The site on bacterial serine acetyltransferase posed a problem of shallow chemistry. It consisted mostly of loops rich in glycine, alanine and asparagine, beside a short strand of valines. With few large side chains to grip, a binder had to make use of scattered nonpolar surfaces and the polar groups of the backbone. All structures and shifts in binding described here came from computation, and none from experiment.

The target sequence was: MLRKLNSLIKWIFSNDFRCGISYLRKRNIKFPHPIGIVIGKNVELGNNCTIYQNVTIGAKTEKDAKLKLYPKIGNNVVIGANALIIGDIKIGNNSYIGAGSVVLKDVDEGSVVVGNPAKVLR

The starting design, a nanobody of 125 residues, was: DVQLVESGGGLVQPGGSLRLSCAASGRTFSTYFYGWFRQAPGKAREFVVAILPNGLTADAVSLEGRFTISRDNAKNTVYLQINSLRPEDTAVYYCASGEQLSGGDDSSGIRADYWGQGTLVTVSS

Computed backbone of the complex, before any changes:
């Protein structure tokens, strides 16, 4: 069995990638532990992000989903395990979203945020 | 398991500078975050500064940028540079680490999995 095929099987059966597998691969998104991840249909992701297990990125409500009000995430963002990134918000390039964080507001470029609700650690 | 050993503490005069070291042993140095915390007599332990595997750093706003963290992956060592020392910086300084930086439930707001035993810094008035 090819290692590449085994990895794709884990992505398909262990996660909910509504934005599409091709979209994620084209952007070189890394999943160190590809399990329990939900990425909404119209989430925007930059290149080279790292997304840990049990992360949810999505619209705030069903109404917002229909209006395509989804998170917009920049390049080189690290999203720690169990983080929630919800709503029509922007996550700046090179940011770090700490594990377990609940991100409901914009995150400026190069910021480290932690907590529920997430706050800048500076 | 990660073992952390701090060194470099001592007595310093106000306005001086000091560099603390944290020697890390174990199998996961390059993939873990490292940070410094401190605990003054009679006070809760508080977050000082952290460095992430990707090189990003974060520090406590109340410390006004006087504390700088760096890491030397070749030596498995993390450093804390403390400048413009004040009597209120007197504390036991702890090196700490973990796989992923996360929020905590204490006043520091940061959780860590591994801790050193600490090194005392005394700033004489």
């Amino acid at each position: 069995m090819l290692r590449k095929l085994n990895s794709l099987i884990k992505w398909i059966f262990s996660n909910d990638f509504r934005c599409g597998i091709s979209y994620l691969r084209k952007r070189n998104i890394k999943f160190p532990h590809p399990i329990g991840i939900v990425i909404g249909k119209n989430v925007e992701l930059g290149n080279n992000c790292t997304i840990y297990q049990n992360v949810t990125i999505g619209a705030k409500t069903e109404k917002d989903a229909k209006l395509k009000l989804y998170p917009k995430i920049g390049n080189n963002v690290v999203i720690g395990a169990n983080a929630l990134i919800i709503g029509d918000i922007k996550i700046g390039n090179n940011s770090y979203i700490g594990a377990g964080s609940v991100v409901l507001k914009d995150v400026d470029e190069g910021s480290v945020v932690v907590g529920n609700p997430a706050k800048v650690l500076r | 398991d990660v073992q952390l050993v701090e060194s470099g503490g001592g007595l310093v005069q106000p306005g001086g500078s000091l560099r603390l070291s944290c020697a890390a042993s174990g199998r996961t140095f390059s993939t873990y975050f490292y940070g410094w915390f401190r605990q003054a007599p009679g006070k809760a332990r508080e977050f000082v500064v952290a460095i992430l595997p990707n090189g990003l750093t974060a520090d406590a706003v109340s410390l006004e940028g006087r504390f700088t963290i760096s890491r030397d992956n070749a030596k498995n060592t993390v450093y804390l540079q403390i400048n413009s020392l004040r009597p209120e910086d007197t504390a036991v300084y702890y090196c700490a680490s973990g796989e992923q930086l996360s929020g905590g439930d204490d006043s520091s707001g940061i959780r860590a999995d591994y801790w050193g035993q600490g090194t005392l810094v005394t700033v004489s008035s």

Residues were numbered sequentially along each chain, without an antibody numbering scheme, and every change refers to the binder. In the starting model, L52, L56 and A58 of the binder's CDR2 loop gathered around target V112. In CDR3, Q100 and L101 lay against target Y52, Y96, A99 and V114 and formed hydrogen bonds there. Framework residues F47 and V61 met target L121 and R122, respectively. Each mutant was built on the current lead, the best design up to that point, and compared with it.

## Mutant 1: CDR2 and position 107

L52F/L56T/S107G was far superior to the starting design by the score. F52 kept the leucine's contacts with target Y96 and V112. T56 left V112, rested against target G110 and hydrogen-bonded to the backbone of N94, while the binder's unchanged N54 gained hydrogen bonds to target N76 and S95. Position 107 made no lasting contact in either form, and binder Q100 lost its packing with target A99. The new polar network plausibly drove the gain, although no single change could be credited. This mutant became the current lead.

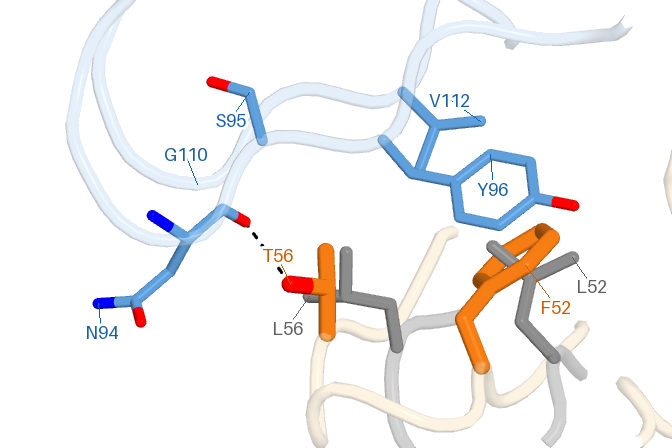
L56T and L52F near target N94, S95, Y96, G110 and V112, with old side chains in gray, new ones in orange and target residues in blue. In every panel, a dashed line is a polar contact in that particular model; the text follows the consensus of the predictions, so the two can differ.

## Mutant 2: positions 102 and 103

S102R/G103D was predicted to be beneficial and was carried forward. In CDR3, R102 only grazed target A99 and V114, much as the serine had grazed A99. D103 settled against target G115, where the glycine had only brushed A99 and V114, and binder P53 came to rest on target Y96. Neither new charge formed a salt bridge with the target, which suggested a benefit from fit rather than charge pairing.

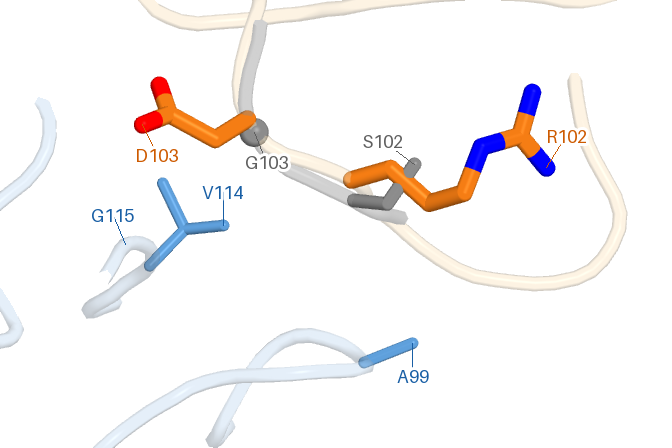
G103D and S102R beside target A99, V114 and G115.

## Mutant 3: positions 102 and 108

R102L/S108G came out ahead in the prediction and became the current lead. L102 stayed as loosely associated with target A99 and V114 as the arginine had been, and G108 gained a faint contact with target L121. The clearer differences lay elsewhere: binder F52 reached target L121, and binder Q100 regained target A99. A less charged, more flexible CDR3 may have let both loops seat more closely.

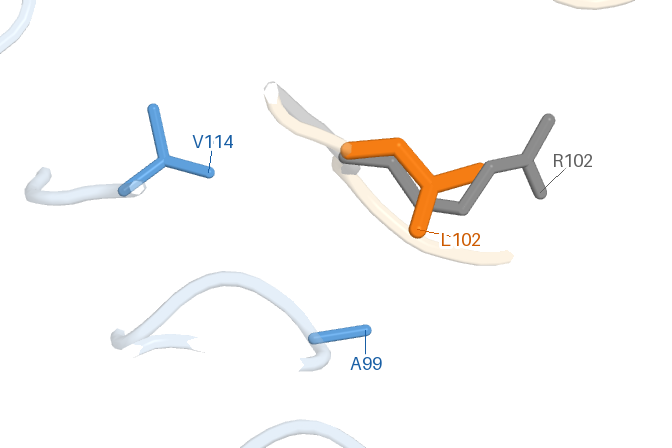
R102L beside target A99 and V114.

## Mutant 4: positions 31 and 52

T31S/F52W was predicted to bind much worse, and no reliable complex was modelled. In the current lead, T31 of CDR1 only skimmed target Y52, whereas F52 lay among target Y96, V112 and L121. The larger indole may have overfilled that space, although the two changes were not separated.

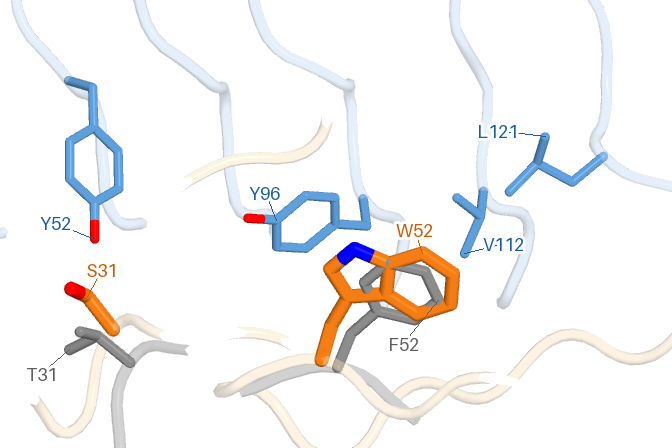
F52W and T31S with target Y52, Y96, V112 and L121.

## Mutant 5: positions 52 and 56

F52L/T56Y was predicted to be severely damaging, leaving the binder's placement uncertain. Leucine at 52 had been compatible with the starting complex, so suspicion fell mainly on tyrosine. Its long ring would be unlikely to reproduce the threonine's short-range hydrogen bond to the target N94 backbone or its close approach to G110.

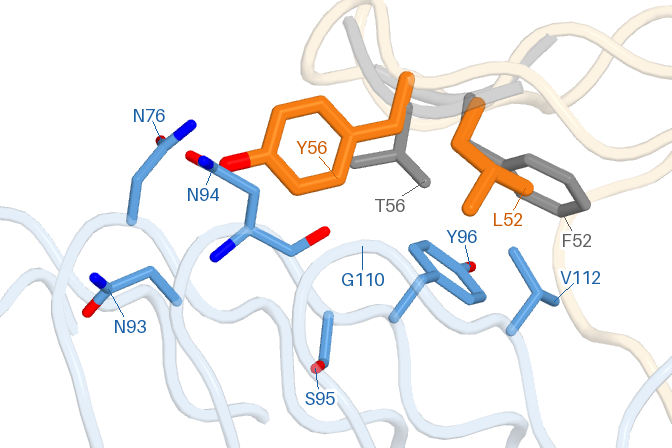
T56Y and F52L laid onto the earlier design's pose, near target N94, Y96, G110 and V112.

## Mutant 6: positions 54, 103 and 108

N54M/D103Y/G108A fell far behind in the prediction and gave no trustworthy binding geometry. Binder N54 had bonded to the backbone of target N76 and S95 and rested on V78, and methionine lacks the amide for such bonds. A bulky ring also replaced the aspartate beside target G115, and a methyl group was added near target L121. Any of these could have contributed.

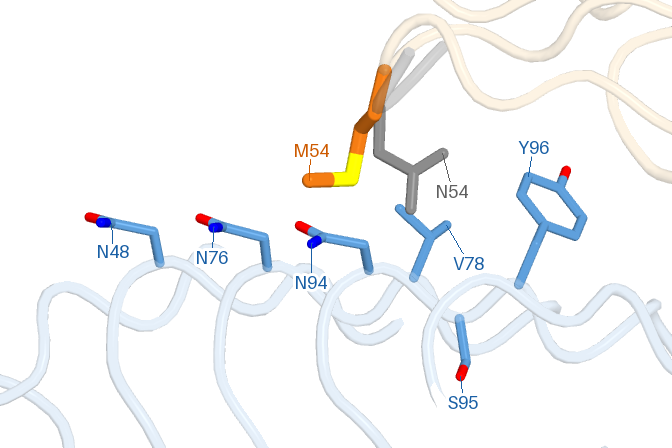
N54M among target N76, V78, N94, S95 and Y96.

## Mutant 7: positions 52 and 102

F52V/L102V was predicted to be neutral, and the current lead was retained. V52 held target Y96 and V112 but fell short of L121, while V102 made firmer contact with target A99 than the leucine had. The bond from the binder's N54 backbone to target N76 was lost, as was the contact of binder L101 with target G98. An aromatic ring at 52 was therefore dispensable in this pairing, though gains and losses may have cancelled.

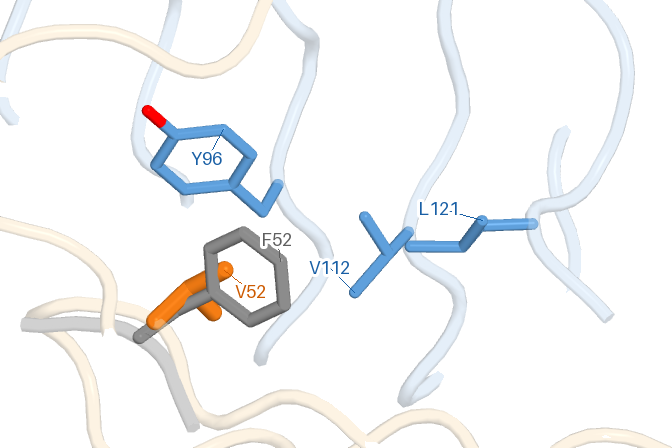
F52V facing target Y96, V112 and L121.

## Mutant 8: positions 52, 57 and 109

F52L/T57R/G109R was markedly inferior by the score. L52 kept target Y96 and V112 without reaching L121, and binder L101 lost target G98, but both losses had been tolerated in the previous mutant. R57 brushed target V112 as well as G110, and position 109 exchanged a glancing contact with target V114 for one with L121. The penalty may have come from two long cations lying beside uncharged surface with no acidic partner.

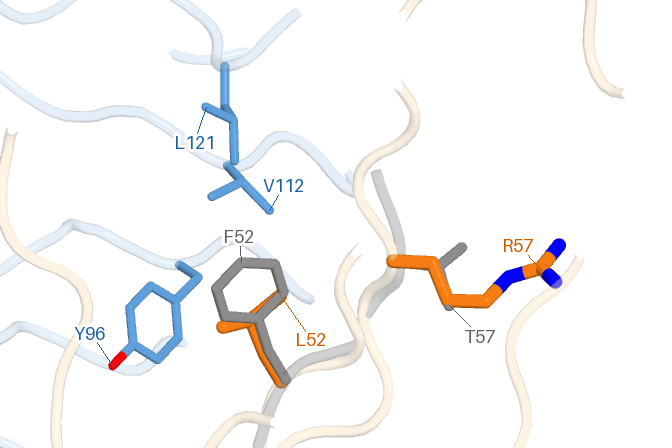
F52L and T57R, with target Y96, V112 and L121.

## Mutant 9: positions 53 and 108

P53V/G108A was predicted to be strongly deleterious, and the complex could not be modelled with confidence. P53 had lain against target Y96, and its ring may also have held CDR2 in shape between F52 and N54. Alanine would restrict the backbone at 108, near target L121, more than glycine did. The two effects could not be told apart.

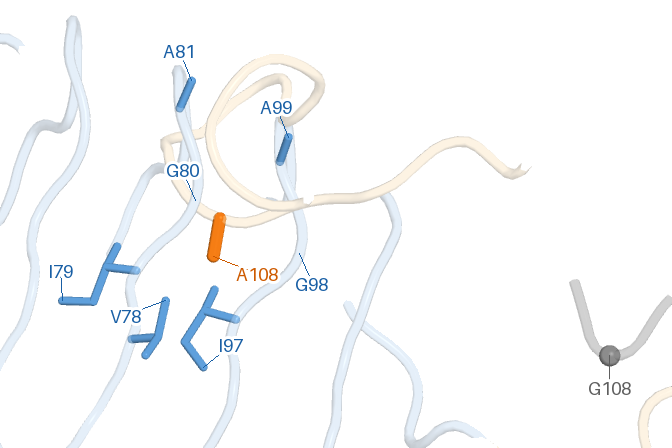
G108A laid onto the earlier design's pose, with target V78, G80, A81, G98 and A99 among the residues drawn.

## Mutant 10: positions 52 and 103

F52I/D103Q came out far behind in the prediction, with no dependable placement. Leucine and valine at 52 had both reached target Y96 and V112, so isoleucine was not an obvious misfit. The longer, neutral glutamine may have sat poorly against target G115, but the current lead's contacts did not explain so large a loss.

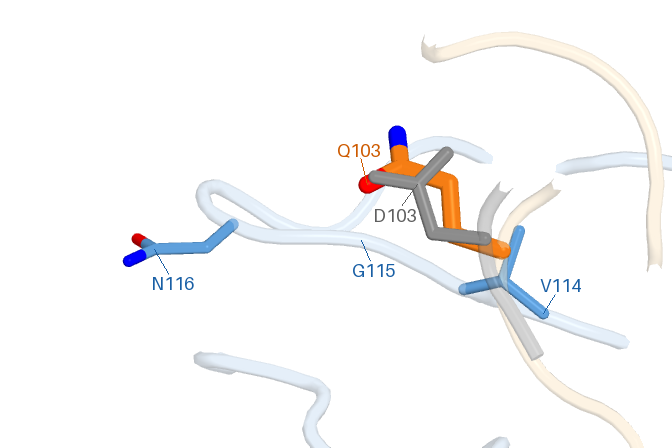
D103Q beside target V114, G115 and N116.

## Mutant 11: positions 56 and 98

T56S/G98D was predicted to bind far worse. Although serine retained a hydroxyl, it lost the bond to the target N94 backbone and merely skimmed N94, Y96, G110 and V112. Binder N54 bonded to that backbone instead. The threonine's methyl group may have helped to orient its hydroxyl. Binder position 98 made no stable contact before or after, so any harm from the aspartate was probably indirect, through the shape of CDR3.

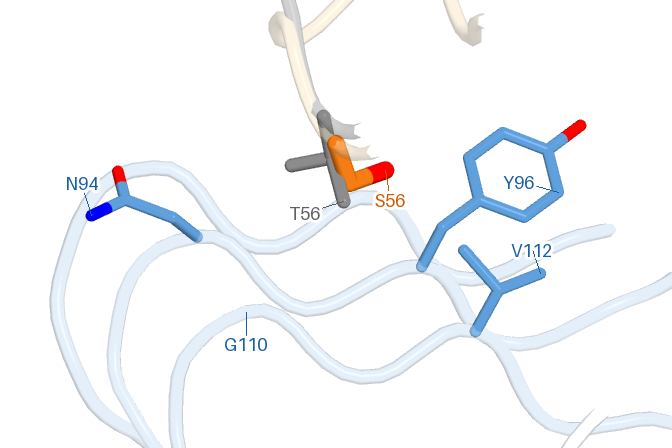
T56S near target N94, Y96, G110 and V112.

## Mutant 12: positions 59 and 108

D59E/G108V was predicted to be highly damaging. In CDR2, the longer E59 remained only marginally in touch with target R122, as the aspartate had been. V108 lost the glycine's slight contact with target L121, and binder F52 and P53 lost their contacts with target L121 and Y96, respectively. A branched residue at 108 may have altered CDR3 enough to unsettle the neighbouring loop.

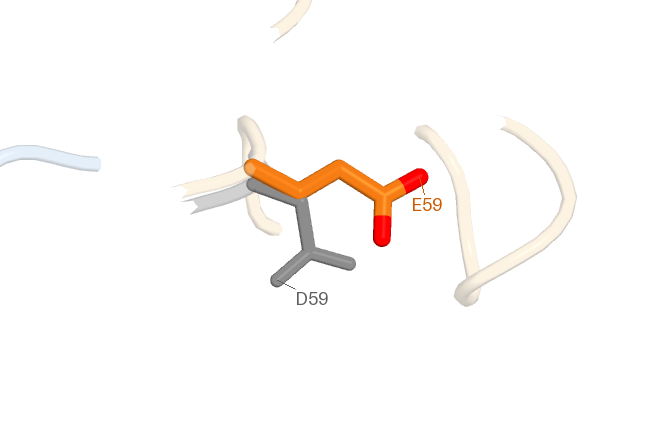
D59E, with no target residue close enough to be drawn.

## Mutant 13: positions 54 and 56

N54S/T56A was greatly inferior by the score. S54 kept the main-chain bond to target N76 and engaged N94, but lost the asparagine's bonds to the backbone of N76 and S95 and its contact with V78. A56, lacking a hydroxyl, made only glancing contacts, and binder D103 left target G115. The shorter side chains apparently could not sustain the polar network of CDR2.

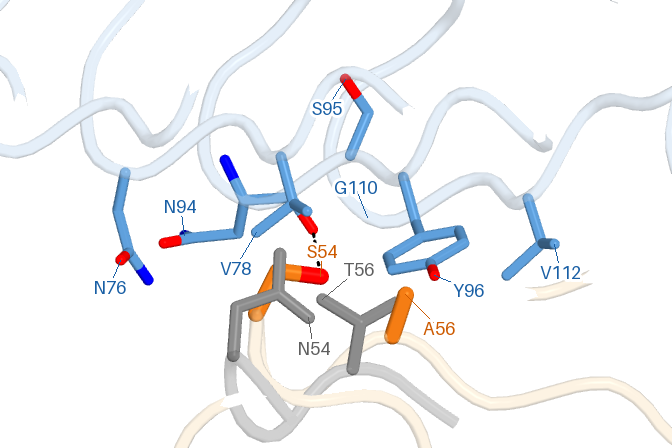
N54S and T56A near target N76, V78, N94, S95 and G110.

## Mutant 14: positions 99 and 100

E99L/Q100W was predicted to bind worse, though not drastically. Binder position 99 stayed at the fringe of target Y96. W100 covered target Y52, A81 and A99, but gave up the glutamine's hydrogen bond to the A81 backbone. The added nonpolar surface seemed not to repay that bond, although removal of the glutamate may also have mattered.

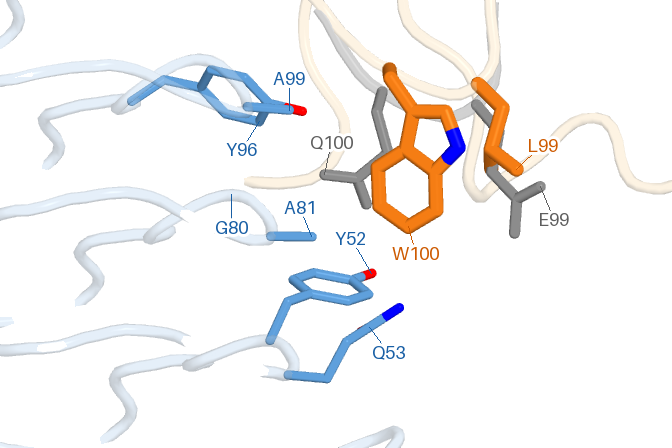
Q100W and E99L with target Y52, A81, Y96 and A99.

## Mutant 15: positions 31, 101 and 110

T31E/L101S/I110T was predicted to be severely deleterious, and no credible complex emerged. Binder L101 had rested on target Y96, G98 and V114 while pairing its backbone with A99, and binder I110 had covered target L121. Smaller polar residues would probably leave both greasy surfaces poorly covered. The new charge at 31, near target Y52, could not be assessed separately.

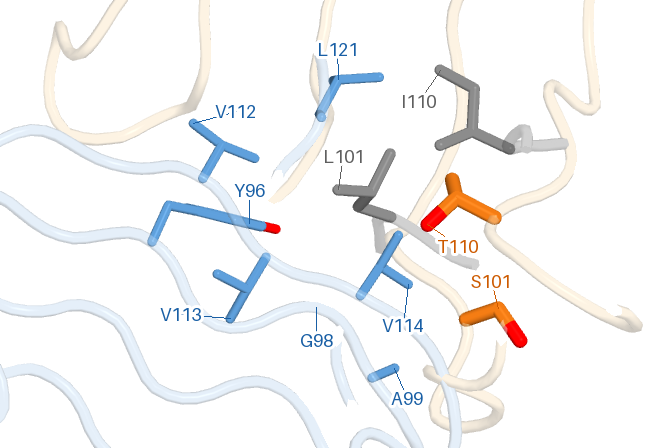
L101S and I110T laid onto the earlier design's pose, near target Y96, G98, A99, V114 and L121.

## Mutant 16: positions 100 and 110

Q100D/I110T came out far behind in the prediction, with the binding geometry unresolved. Aspartate is shorter than glutamine and cannot donate a side-chain hydrogen bond, so it was unlikely to preserve the link to the target A81 backbone. Threonine again reduced the nonpolar surface offered to target L121. Either could have accounted for the result.

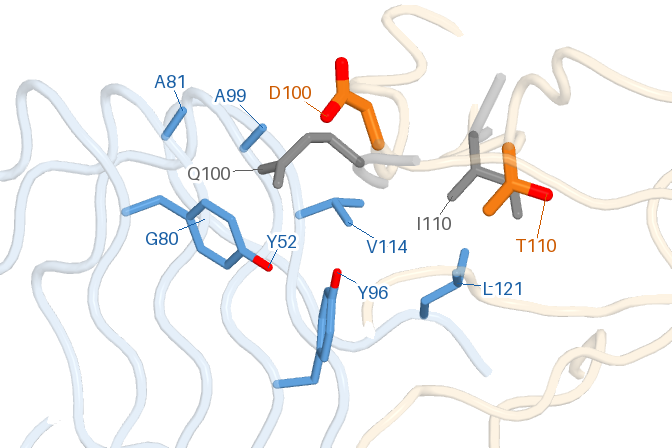
Q100D and I110T with target Y52, A81, A99 and L121.

## Mutant 17: positions 52 and 108

F52R/G108A was predicted to bind much worse and could not be placed reliably. Arginine would bring a charge into the nonpolar patch of target Y96, V112 and L121, probably at a high cost in desolvation. G108A had also been present in two other mutants that fared as badly, so it too remained suspect.

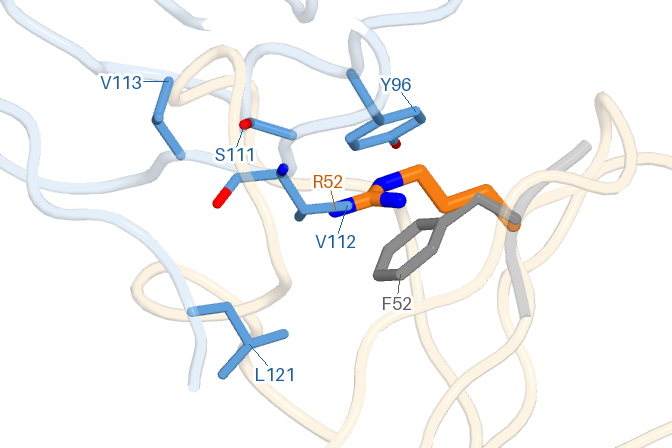
F52R laid onto the earlier design's pose, near target Y96, V112 and L121.

## Mutant 18: positions 58 and 109

A58L/G109I was far inferior by the score and yielded no convincing complex. The methyl group of binder A58 had fitted against target V112 and L121, and binder G109 had just reached target V114. Larger side chains may have crowded these close approaches, even though their nonpolar character matched the surface.

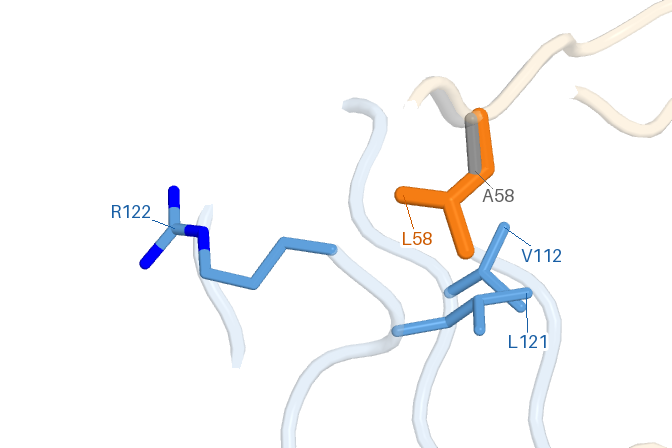
A58L against target V112, L121 and R122.

## The final design and the preferences of the site

Mutant 3 was the best design overall. It carried L52F/L56T/S102L/G103D/S107G/S108G relative to the start, was predicted to bind far better, and had a confidently modelled interface.

Its sequence was: DVQLVESGGGLVQPGGSLRLSCAASGRTFSTYFYGWFRQAPGKAREFVVAIFPNGTTADAVSLEGRFTISRDNAKNTVYLQINSLRPEDTAVYYCASGEQLLDGDDGGGIRADYWGQGTLVTVSS

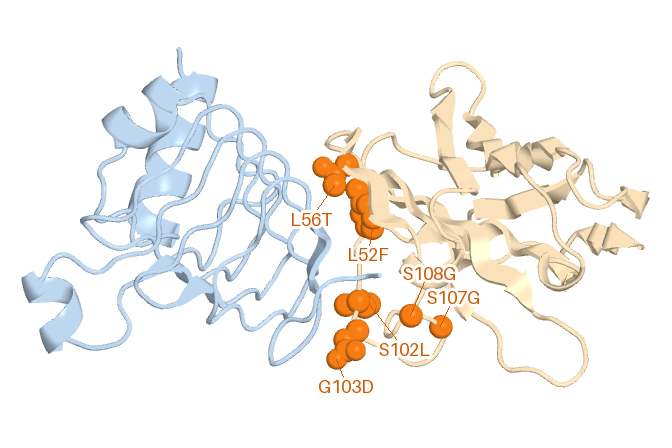
The whole final complex, with the target in pale blue, the binder in pale orange and side chains that differ from the start as orange spheres.

Because changes were always combined, preferences at single positions remained inferences. The predictions favored nonpolar cover of target Y96, V112, V114 and L121, supplied by binder F47, F52, P53, A58, L101 and I110, with V61 against target R122. Position 52 suited a hydrophobic residue of moderate size: phenylalanine reached furthest, but valine was tolerated alongside L102V.

They also favored polar side chains of the right length to reach the target's backbone: N54 for target N76 and S95, T56 for N94, and Q100 for A81. Aspartate was preferred at binder 103, against target G115, while the peripheral position 102 accepted varied side chains.

The models argued against shortening or replacing those hydrogen-bonding residues, making 101 or 110 polar, and placing tryptophan or arginine at 52. They likewise disfavored unpaired charge at 57 or 109, and added bulk at A58 or the glycines at 108 and 109, where staying small appeared to let both loops lie close to the target.